# A minibinder against a trafficking protein particle complex subunit

A phenylalanine projects from a helix of the target, a trafficking protein particle complex subunit from *Eutreptiella gymnastica*, and side chains from two helices of an 86-residue minibinder gather around it. Further along the site, the surface turns acidic.

Target sequence, possibly a single domain of the protein: MPCTNFMIVGKNDTPIYEVEISDRKNPTKPQTMKQFIMHAAMDPLDEMMWTSQALYLKSVDKFNEFVVSAYVTPGYIKFLIMQDMRQEENVKNFFNDVYELYLKTLLNPFYELNTPITSPTFDLRVRALLRRHF

Starting binder sequence: SKATRVRILYLLIEAIMLLFELERASGPERERIAARVARNIREAQGILRRLHRQPISQGAKNRVRFFLRHAARFADELRRILAAGN

Co-folded model of the target and the binder:
Amino acid sequence: MPCTNFMIVGKNDTPIYEVEISDRKNPTKPQTMKQFIMHAAMDPLDEMMWTSQALYLKSVDKFNEFVVSAYVTPGYIKFLIMQDMRQEENVKNFFNDVYELYLKTLLNPFYELNTPITSPTFDLRVRALLRRHF
Amino acid sequence: SKATRVRILYLLIEAIMLLFELERASGPERERIAARVARNIREAQGILRRLHRQPISQGAKNRVRFFLRHAARFADELRRILAAGN
Repeated sequence: MPCTNFMIVGKNDTPIYEVEISDRKNPTKPQTMKQFIMHAAMDPLDEMMWTSQALYLKSVDKFNEFVVSAYVTPGYIKFLIMQDMRQEENVKNFFNDVYELYLKTLLNPFYELNTPITSPTFDLRVRALLRRHF
Repeated sequence: SKATRVRILYLLIEAIMLLFELERASGPERERIAARVARNIREAQGILRRLHRQPISQGAKNRVRFFLRHAARFADELRRILAAGN
């Protein structure tokens, strides 16, 4: 599986959801390293938001072998995915499908915008989408 | 800037990797690794503190605080490892 981390952030880059993905154990690539790369990628993401009319921004940053791709919803929620392979196949379709899941979460009257999504069903469905697209 | 972002990532990621190496190191190598971790942390903190004082977005300030929090954790981890190694 080429992607190694996926994250959703809201207002002021407040974390809403994160999942670490690995198709094998790798002790030389700790989760903190992935988080550093993902958080740093939000700087060029913010710059691209000013100049792009598309929701899918494609690759916004690279560090070593890692590529970060991004998608910004009309409500300014940011989806970021990190891949340790240089192919960006199906990332756009994955982001579109996750956006549909996110919209369903917004329909829940008890969900407060910009807060963590703790639903086990949401987590299971995101993980299923990761397997389907990657 | 991109150069600044890359420098911070390099410093902190190298510090993580060197902290793993430090636990297994002995003699002069242990001293060299510890000194390098300390230098990386101090330089990263300097850059991050300067960035935090600039007129940047709240999101960018939150990212700087994220990096500063982890740099502080690395400094504490370094002290703990060195104290255990006596």

The phenylalanine is the target's Phe36, and the binder meets it with its first and third helices. Each step below changes a binder residue in the working design, the best design up to that point. All structures and shifts in binding described here are computed, and none has been measured.

## Valine 6 to glutamate

Val6, on the binder's first helix, only grazes the target's Phe63. If the binder takes on glutamate here, its engagement with the target will likely be impaired, so valine stays. Glu6 finds no stable partner, although the binder's Arg5 gains contact with the target's Asp43. A carboxylate may be unwelcome beside an aromatic ring on an acidic surface.

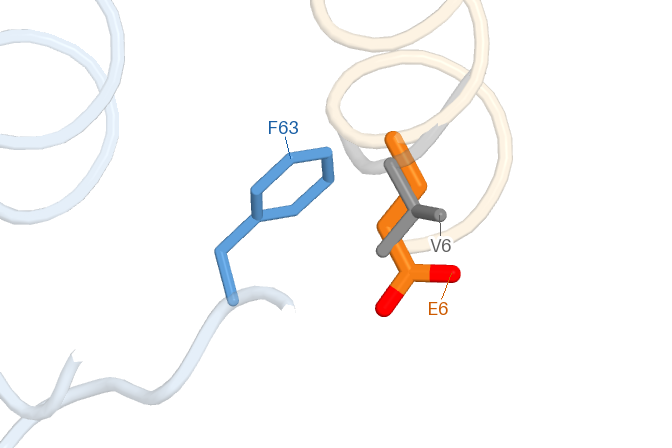
Valine 6 to glutamate near Phe63, with the old side chain in gray, the new one in orange and target residues in blue. Dashes in these pictures mark polar contacts in a single prediction; the discussion ignores those that don't recur across predictions.

## Phenylalanine 74 to tyrosine

Phe74, on the third helix, rests against the target's Phe36. In terms of predicted binding, tyrosine is a step backward from the working design and is dropped. The ring still meets Phe36, but the binder's Ile16 loses the target's Thr32. The added hydroxyl may disturb nearby packing.

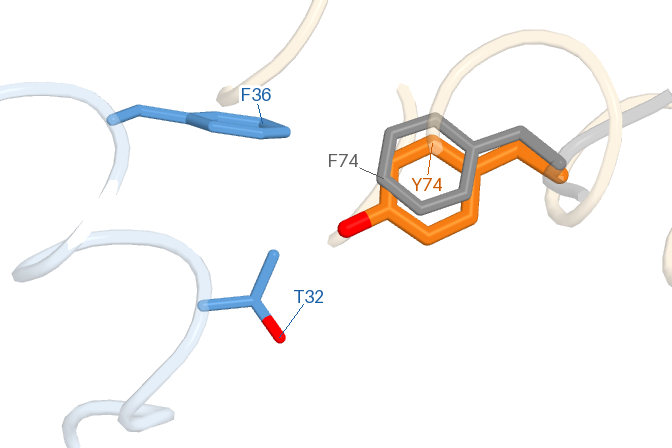
Phenylalanine 74 to tyrosine, with the target's Thr32 and Phe36.

## Phenylalanine 66 to methionine

Phe66 lies across the target's Gln35, Phe36 and His39. With methionine in place, the target is predicted to be engaged less well, and phenylalanine is retained. Met66 keeps Phe36 and His39 but gives up Gln35, suggesting that a flat ring covers this surface better than a flexible chain.

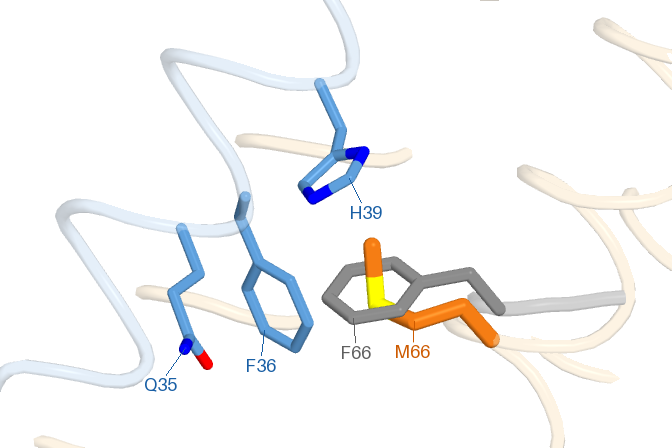
Phenylalanine 66 to methionine, with the target's Gln35, Phe36 and His39.

## Leucine 9 to phenylalanine

Leu9, on the first helix, nestles among the target's Phe36, Ala40 and Phe63. What is modeled in this case is a larger, aromatic residue, and it appears to impair binding severely. No reliable bound arrangement emerges, and leucine stays. The space is probably too tight for a rigid ring.

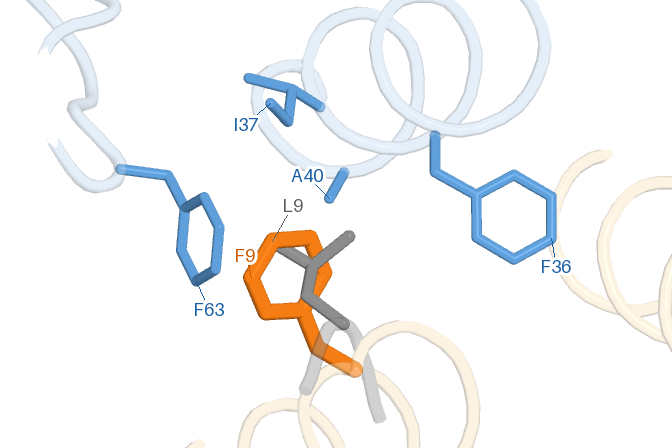
Leucine 9 to phenylalanine, with the target's Phe36, Ile37, Ala40 and Phe63.

## Asparagine 62 to glutamine

Asn62, on the third helix, forms a hydrogen bond with the backbone of the target's Asn12. It would seem that glutamine leaves predicted affinity lower, so it is set aside. Gln62 merely brushes Asn12, Asp13 and Thr14. Elsewhere, the binder's Ile16 loses Phe36 and its Arg63 loses His39, while Arg5 gains Asp43. The extra methylene likely carries the amide out of bonding position.

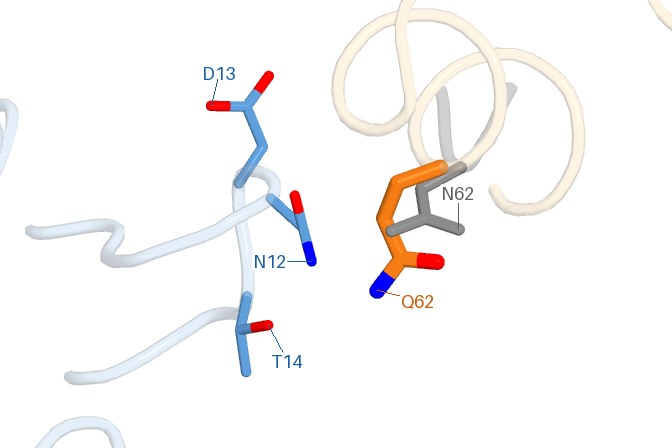
Asparagine 62 to glutamine, with the target's Asn12, Asp13 and Thr14.

## Asparagine 62 to aspartate

Aspartate matches the shape of Asn62, which bonds to the target's Asn12, but carries a negative charge. If the binder takes it on, engagement will likely be greatly impaired. The complex cannot be modeled with confidence, and asparagine remains. Aspartate cannot donate a hydrogen bond and may be repelled by the target's Asp13. Together with the glutamine result, this suggests that both length and chemistry matter here.

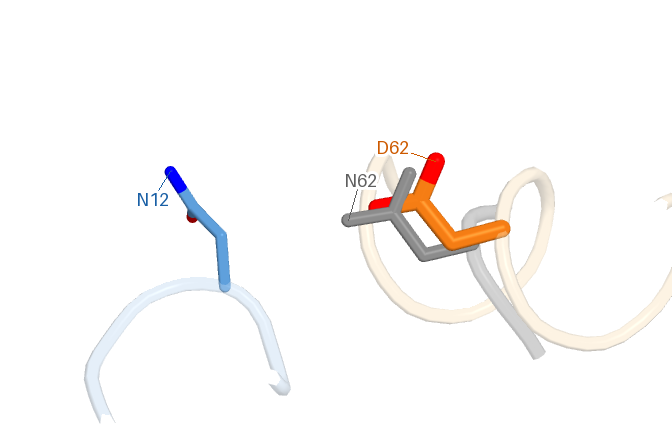
Asparagine 62 to aspartate, with the target's Asn12.

## Phenylalanine 20 to lysine

Phe20, on the first helix, lightly touches the target's Pro27 and Pro30. In terms of predicted binding, lysine is an improvement, and it enters the working design. Lys20 only skims Pro30, so contacts do not explain the gain. A charged side chain may simply suit this peripheral position better than a greasy ring.

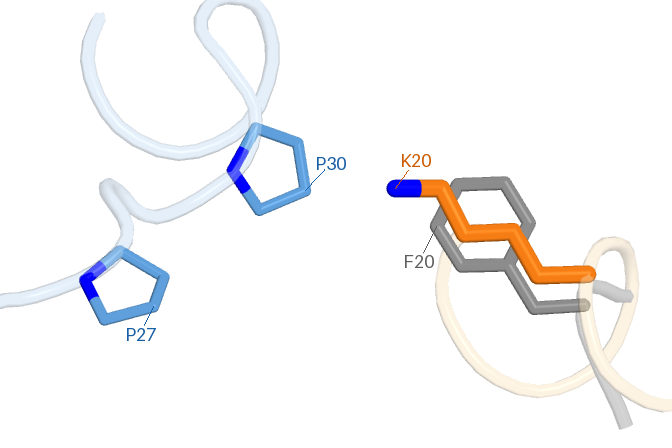
Phenylalanine 20 to lysine, with the target's Pro27 and Pro30.

## Glutamate 31 to arginine

Glu31, on the second helix, has no lasting contact with the target. With arginine in place, the target is predicted to be engaged about as well as by the working design, which keeps glutamate. Arg31 also makes no stable contact, so the charge reversal is probably too remote to matter.

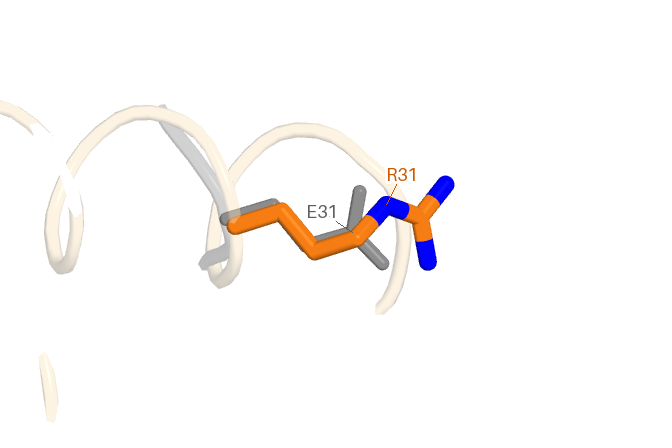
Glutamate 31 to arginine, with no target residue near enough to show.

## Glycine 59 to lysine

Gly59, on the third helix, just touches the target's Asn12 and Asp13. What is modeled here is lysine, and it appears to impair binding heavily. The binder has no dependable placement, and the change is discarded. Although a positive charge might seem to suit Asp13, there is probably no room for the side chain.

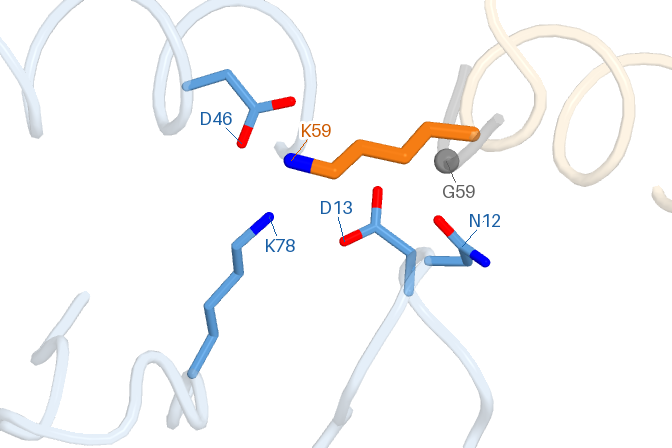
Glycine 59 to lysine, with the target's Asn12, Asp13, Asp46 and Lys78.

## Glycine 59 to histidine

Histidine puts a compact ring where Gly59 approaches the target's Asn12 and Asp13. It would seem that this leaves predicted affinity much lower, so glycine stays. His59 only grazes Asn12, Asp13, Asp46 and Lys78. The binder's Gln58 loses Asn12, His70 loses Thr32, and Arg63 trades packing against His39 for Asp43. As with lysine, bulk likely obstructs the helix's close approach.

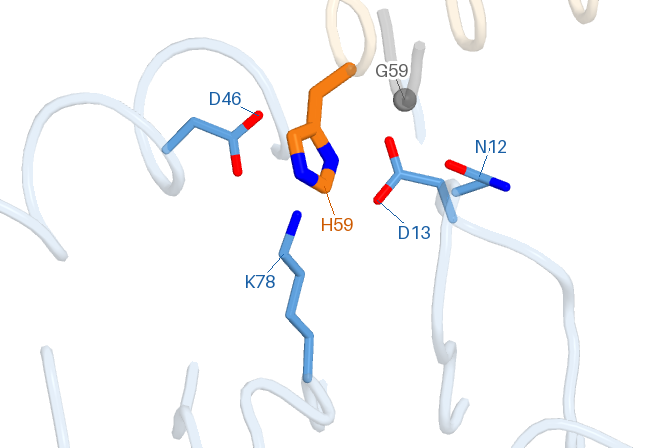
Glycine 59 to histidine, with the target's Asn12, Asp13, Asp46 and Lys78.

## Arginine 63 to glutamate

The binder's Arg63, on the third helix, forms salt bridges with the target's Asp13, Asp43 and Asp46 and leans on His39 and Met42, with the like-charged Lys78 nearby. If the binder takes on glutamate, engagement will likely be severely impaired. No credible complex results, and arginine is kept. The reversal presumably turns attraction to the aspartates into repulsion.

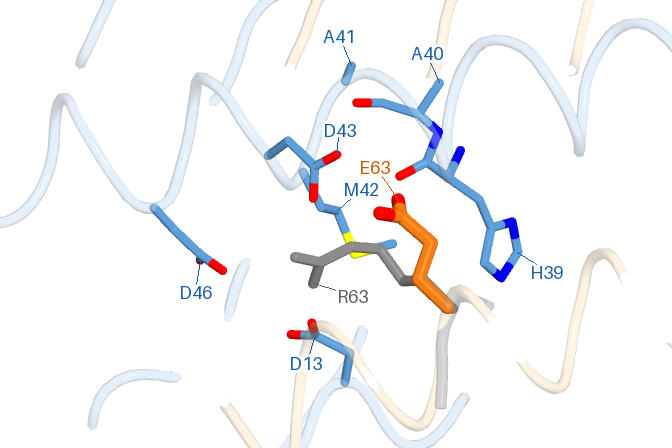
Arginine 63 to glutamate, overlaid on the earlier design's pose, with target residues including Asp13, Asp43 and Asp46.

## Methionine 17 to phenylalanine

Met17, on the first helix, sits against the target's Pro30. In terms of predicted binding, phenylalanine is an improvement, and it joins Lys20 in the working design. Phe17 keeps Pro30 and also reaches the target's Met33, although the binder's His70 loses Thr32. The broader ring probably covers more of this nonpolar edge.

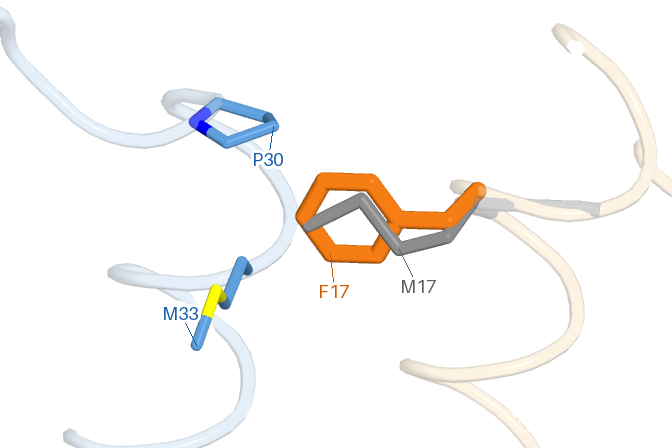
Methionine 17 to phenylalanine, with the target's Pro30 and Met33.

## Leucine 9 to alanine

Leu9 now contacts the target's Phe36, Ile37, Ala40 and Phe63. With alanine in place, the target is predicted to be engaged far less well, and leucine is retained. Ala9 reaches only Phe63. The binder's Arg5 and Phe67 both lose Ala40, while Ile13 picks up Phe36. Alanine likely leaves a cavity in a space that phenylalanine overfills.

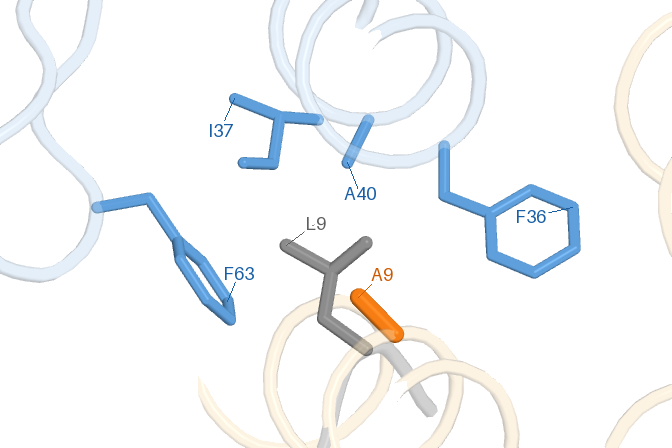
Leucine 9 to alanine, with the target's Phe36, Ile37, Ala40 and Phe63.

## Glutamate 31 to arginine, alongside Phe17

Glu31 still lacks a stable target partner in the design carrying Phe17. What is modeled is again arginine, and it appears to leave binding essentially unaffected, so it is not adopted. Arg31 again forms no lasting contact, consistent with a position outside the interface.

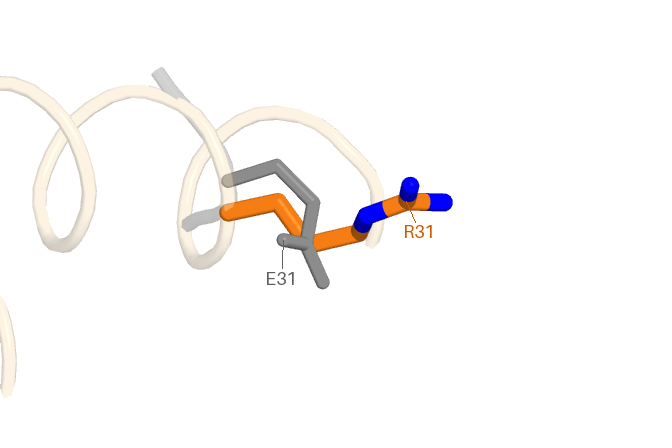
Glutamate 31 to arginine, with no target residue close enough to draw.

## Arginine 63 to glutamine

The binder's Arg63 still bridges the target's Asp13, Asp43 and Asp46, and now packs against Met42 and Asp43. It would seem that glutamine leaves predicted affinity far lower, and arginine stays. The model yields no trustworthy binding mode. Because glutamine is neutral, losing the salt bridges seems damaging even without added repulsion.

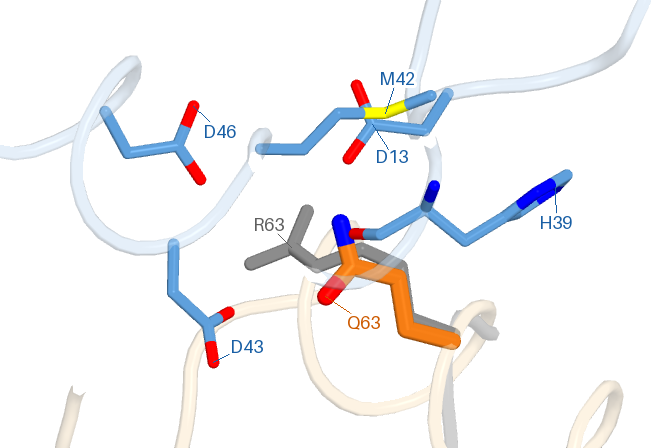
Arginine 63 to glutamine, overlaid on the earlier design's pose, with target residues including Asp13, Asp43 and Asp46.

## Arginine 30 to phenylalanine

Arg30, on the second helix, makes no persistent contact with the target. If the binder takes on phenylalanine, engagement will likely be preserved at about the same level, and the working design keeps arginine. Phe30 finds no partner either, which probably explains the indifference, although the binder's His70 regains the target's Thr32.

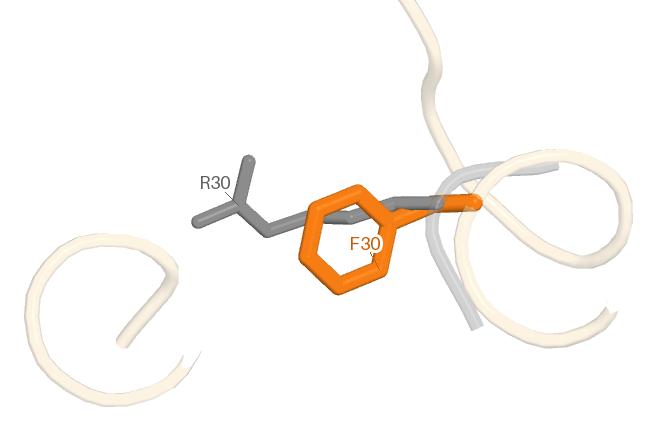
Arginine 30 to phenylalanine, with no target residue near enough to show.

## Glutamine 58 to leucine

Gln58, on the third helix, lies against the target's Asn12. In terms of predicted binding, leucine is neither a clear gain nor a clear loss, so glutamine remains. Leu58 makes the same contact, which suggests that it does not depend on a polar group.

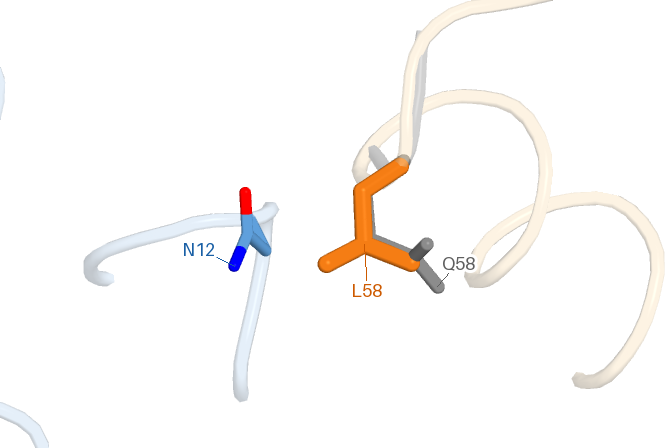
Glutamine 58 to leucine, with the target's Asn12.

## Arginine 63 to lysine

Lysine keeps the positive charge with which the binder's Arg63 pairs with the target's Asp13, Asp43 and Asp46. With it in place, the target is predicted to be engaged far less well, and the change is rejected. Lys63 bridges only to Asp43. Charge alone seems insufficient, probably because arginine's broad guanidinium group can span carboxylates that lysine's amine cannot.

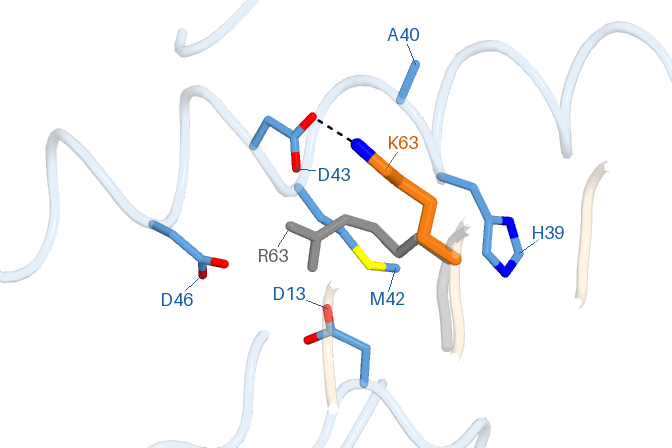
Arginine 63 to lysine, with target residues including Asp13, Asp43 and Asp46.

## The resulting design and what the target favors

The best design overall carries phenylalanine 20 to lysine and methionine 17 to phenylalanine. It is predicted to bind far better than the starting design, with a confidently modeled interface.

Final binder sequence: SKATRVRILYLLIEAIFLLKELERASGPERERIAARVARNIREAQGILRRLHRQPISQGAKNRVRFFLRHAARFADELRRILAAGN

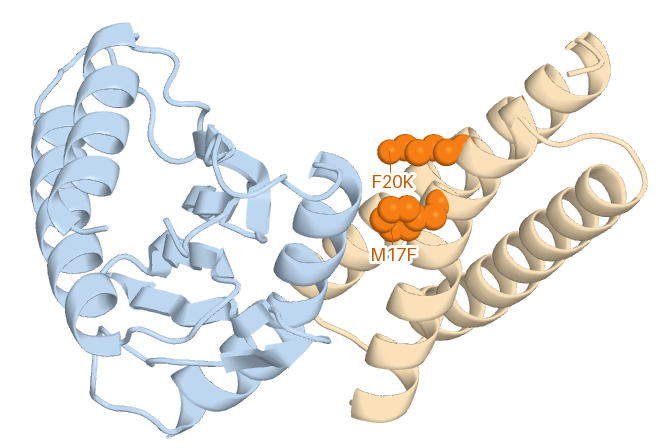
The whole final complex, with the target in pale blue, the binder in pale orange and the side chains that differ from the start as orange spheres.

The predictions favor close nonpolar packing around the target's Phe36. Binder position 9 calls for a medium-sized side chain, with leucine preferred to both alanine and phenylalanine. Phenylalanine is favored over methionine at 66, over tyrosine at 74, and over methionine at 17, where it covers the target's Pro30 and Met33. The binder's Leu12, Ile13, Ile16, Phe67 and His70 complete this patch, and Arg5 pairs with the target's Asp61, but none of these was varied.

At the acidic end, the predictions favor arginine at binder position 63 to span the target's Asp13, Asp43 and Asp46, asparagine at 62 to bond with the backbone of Asn12, and glycine at 59 for clearance. Lysine is preferred to phenylalanine at the peripheral position 20, while positions 30, 31 and 58 tolerate the changes tried. The predictions argue against acidic residues at 6, 62 and 63, against bulk at 59, and against assuming that a similar side chain will serve in a closely fitted position.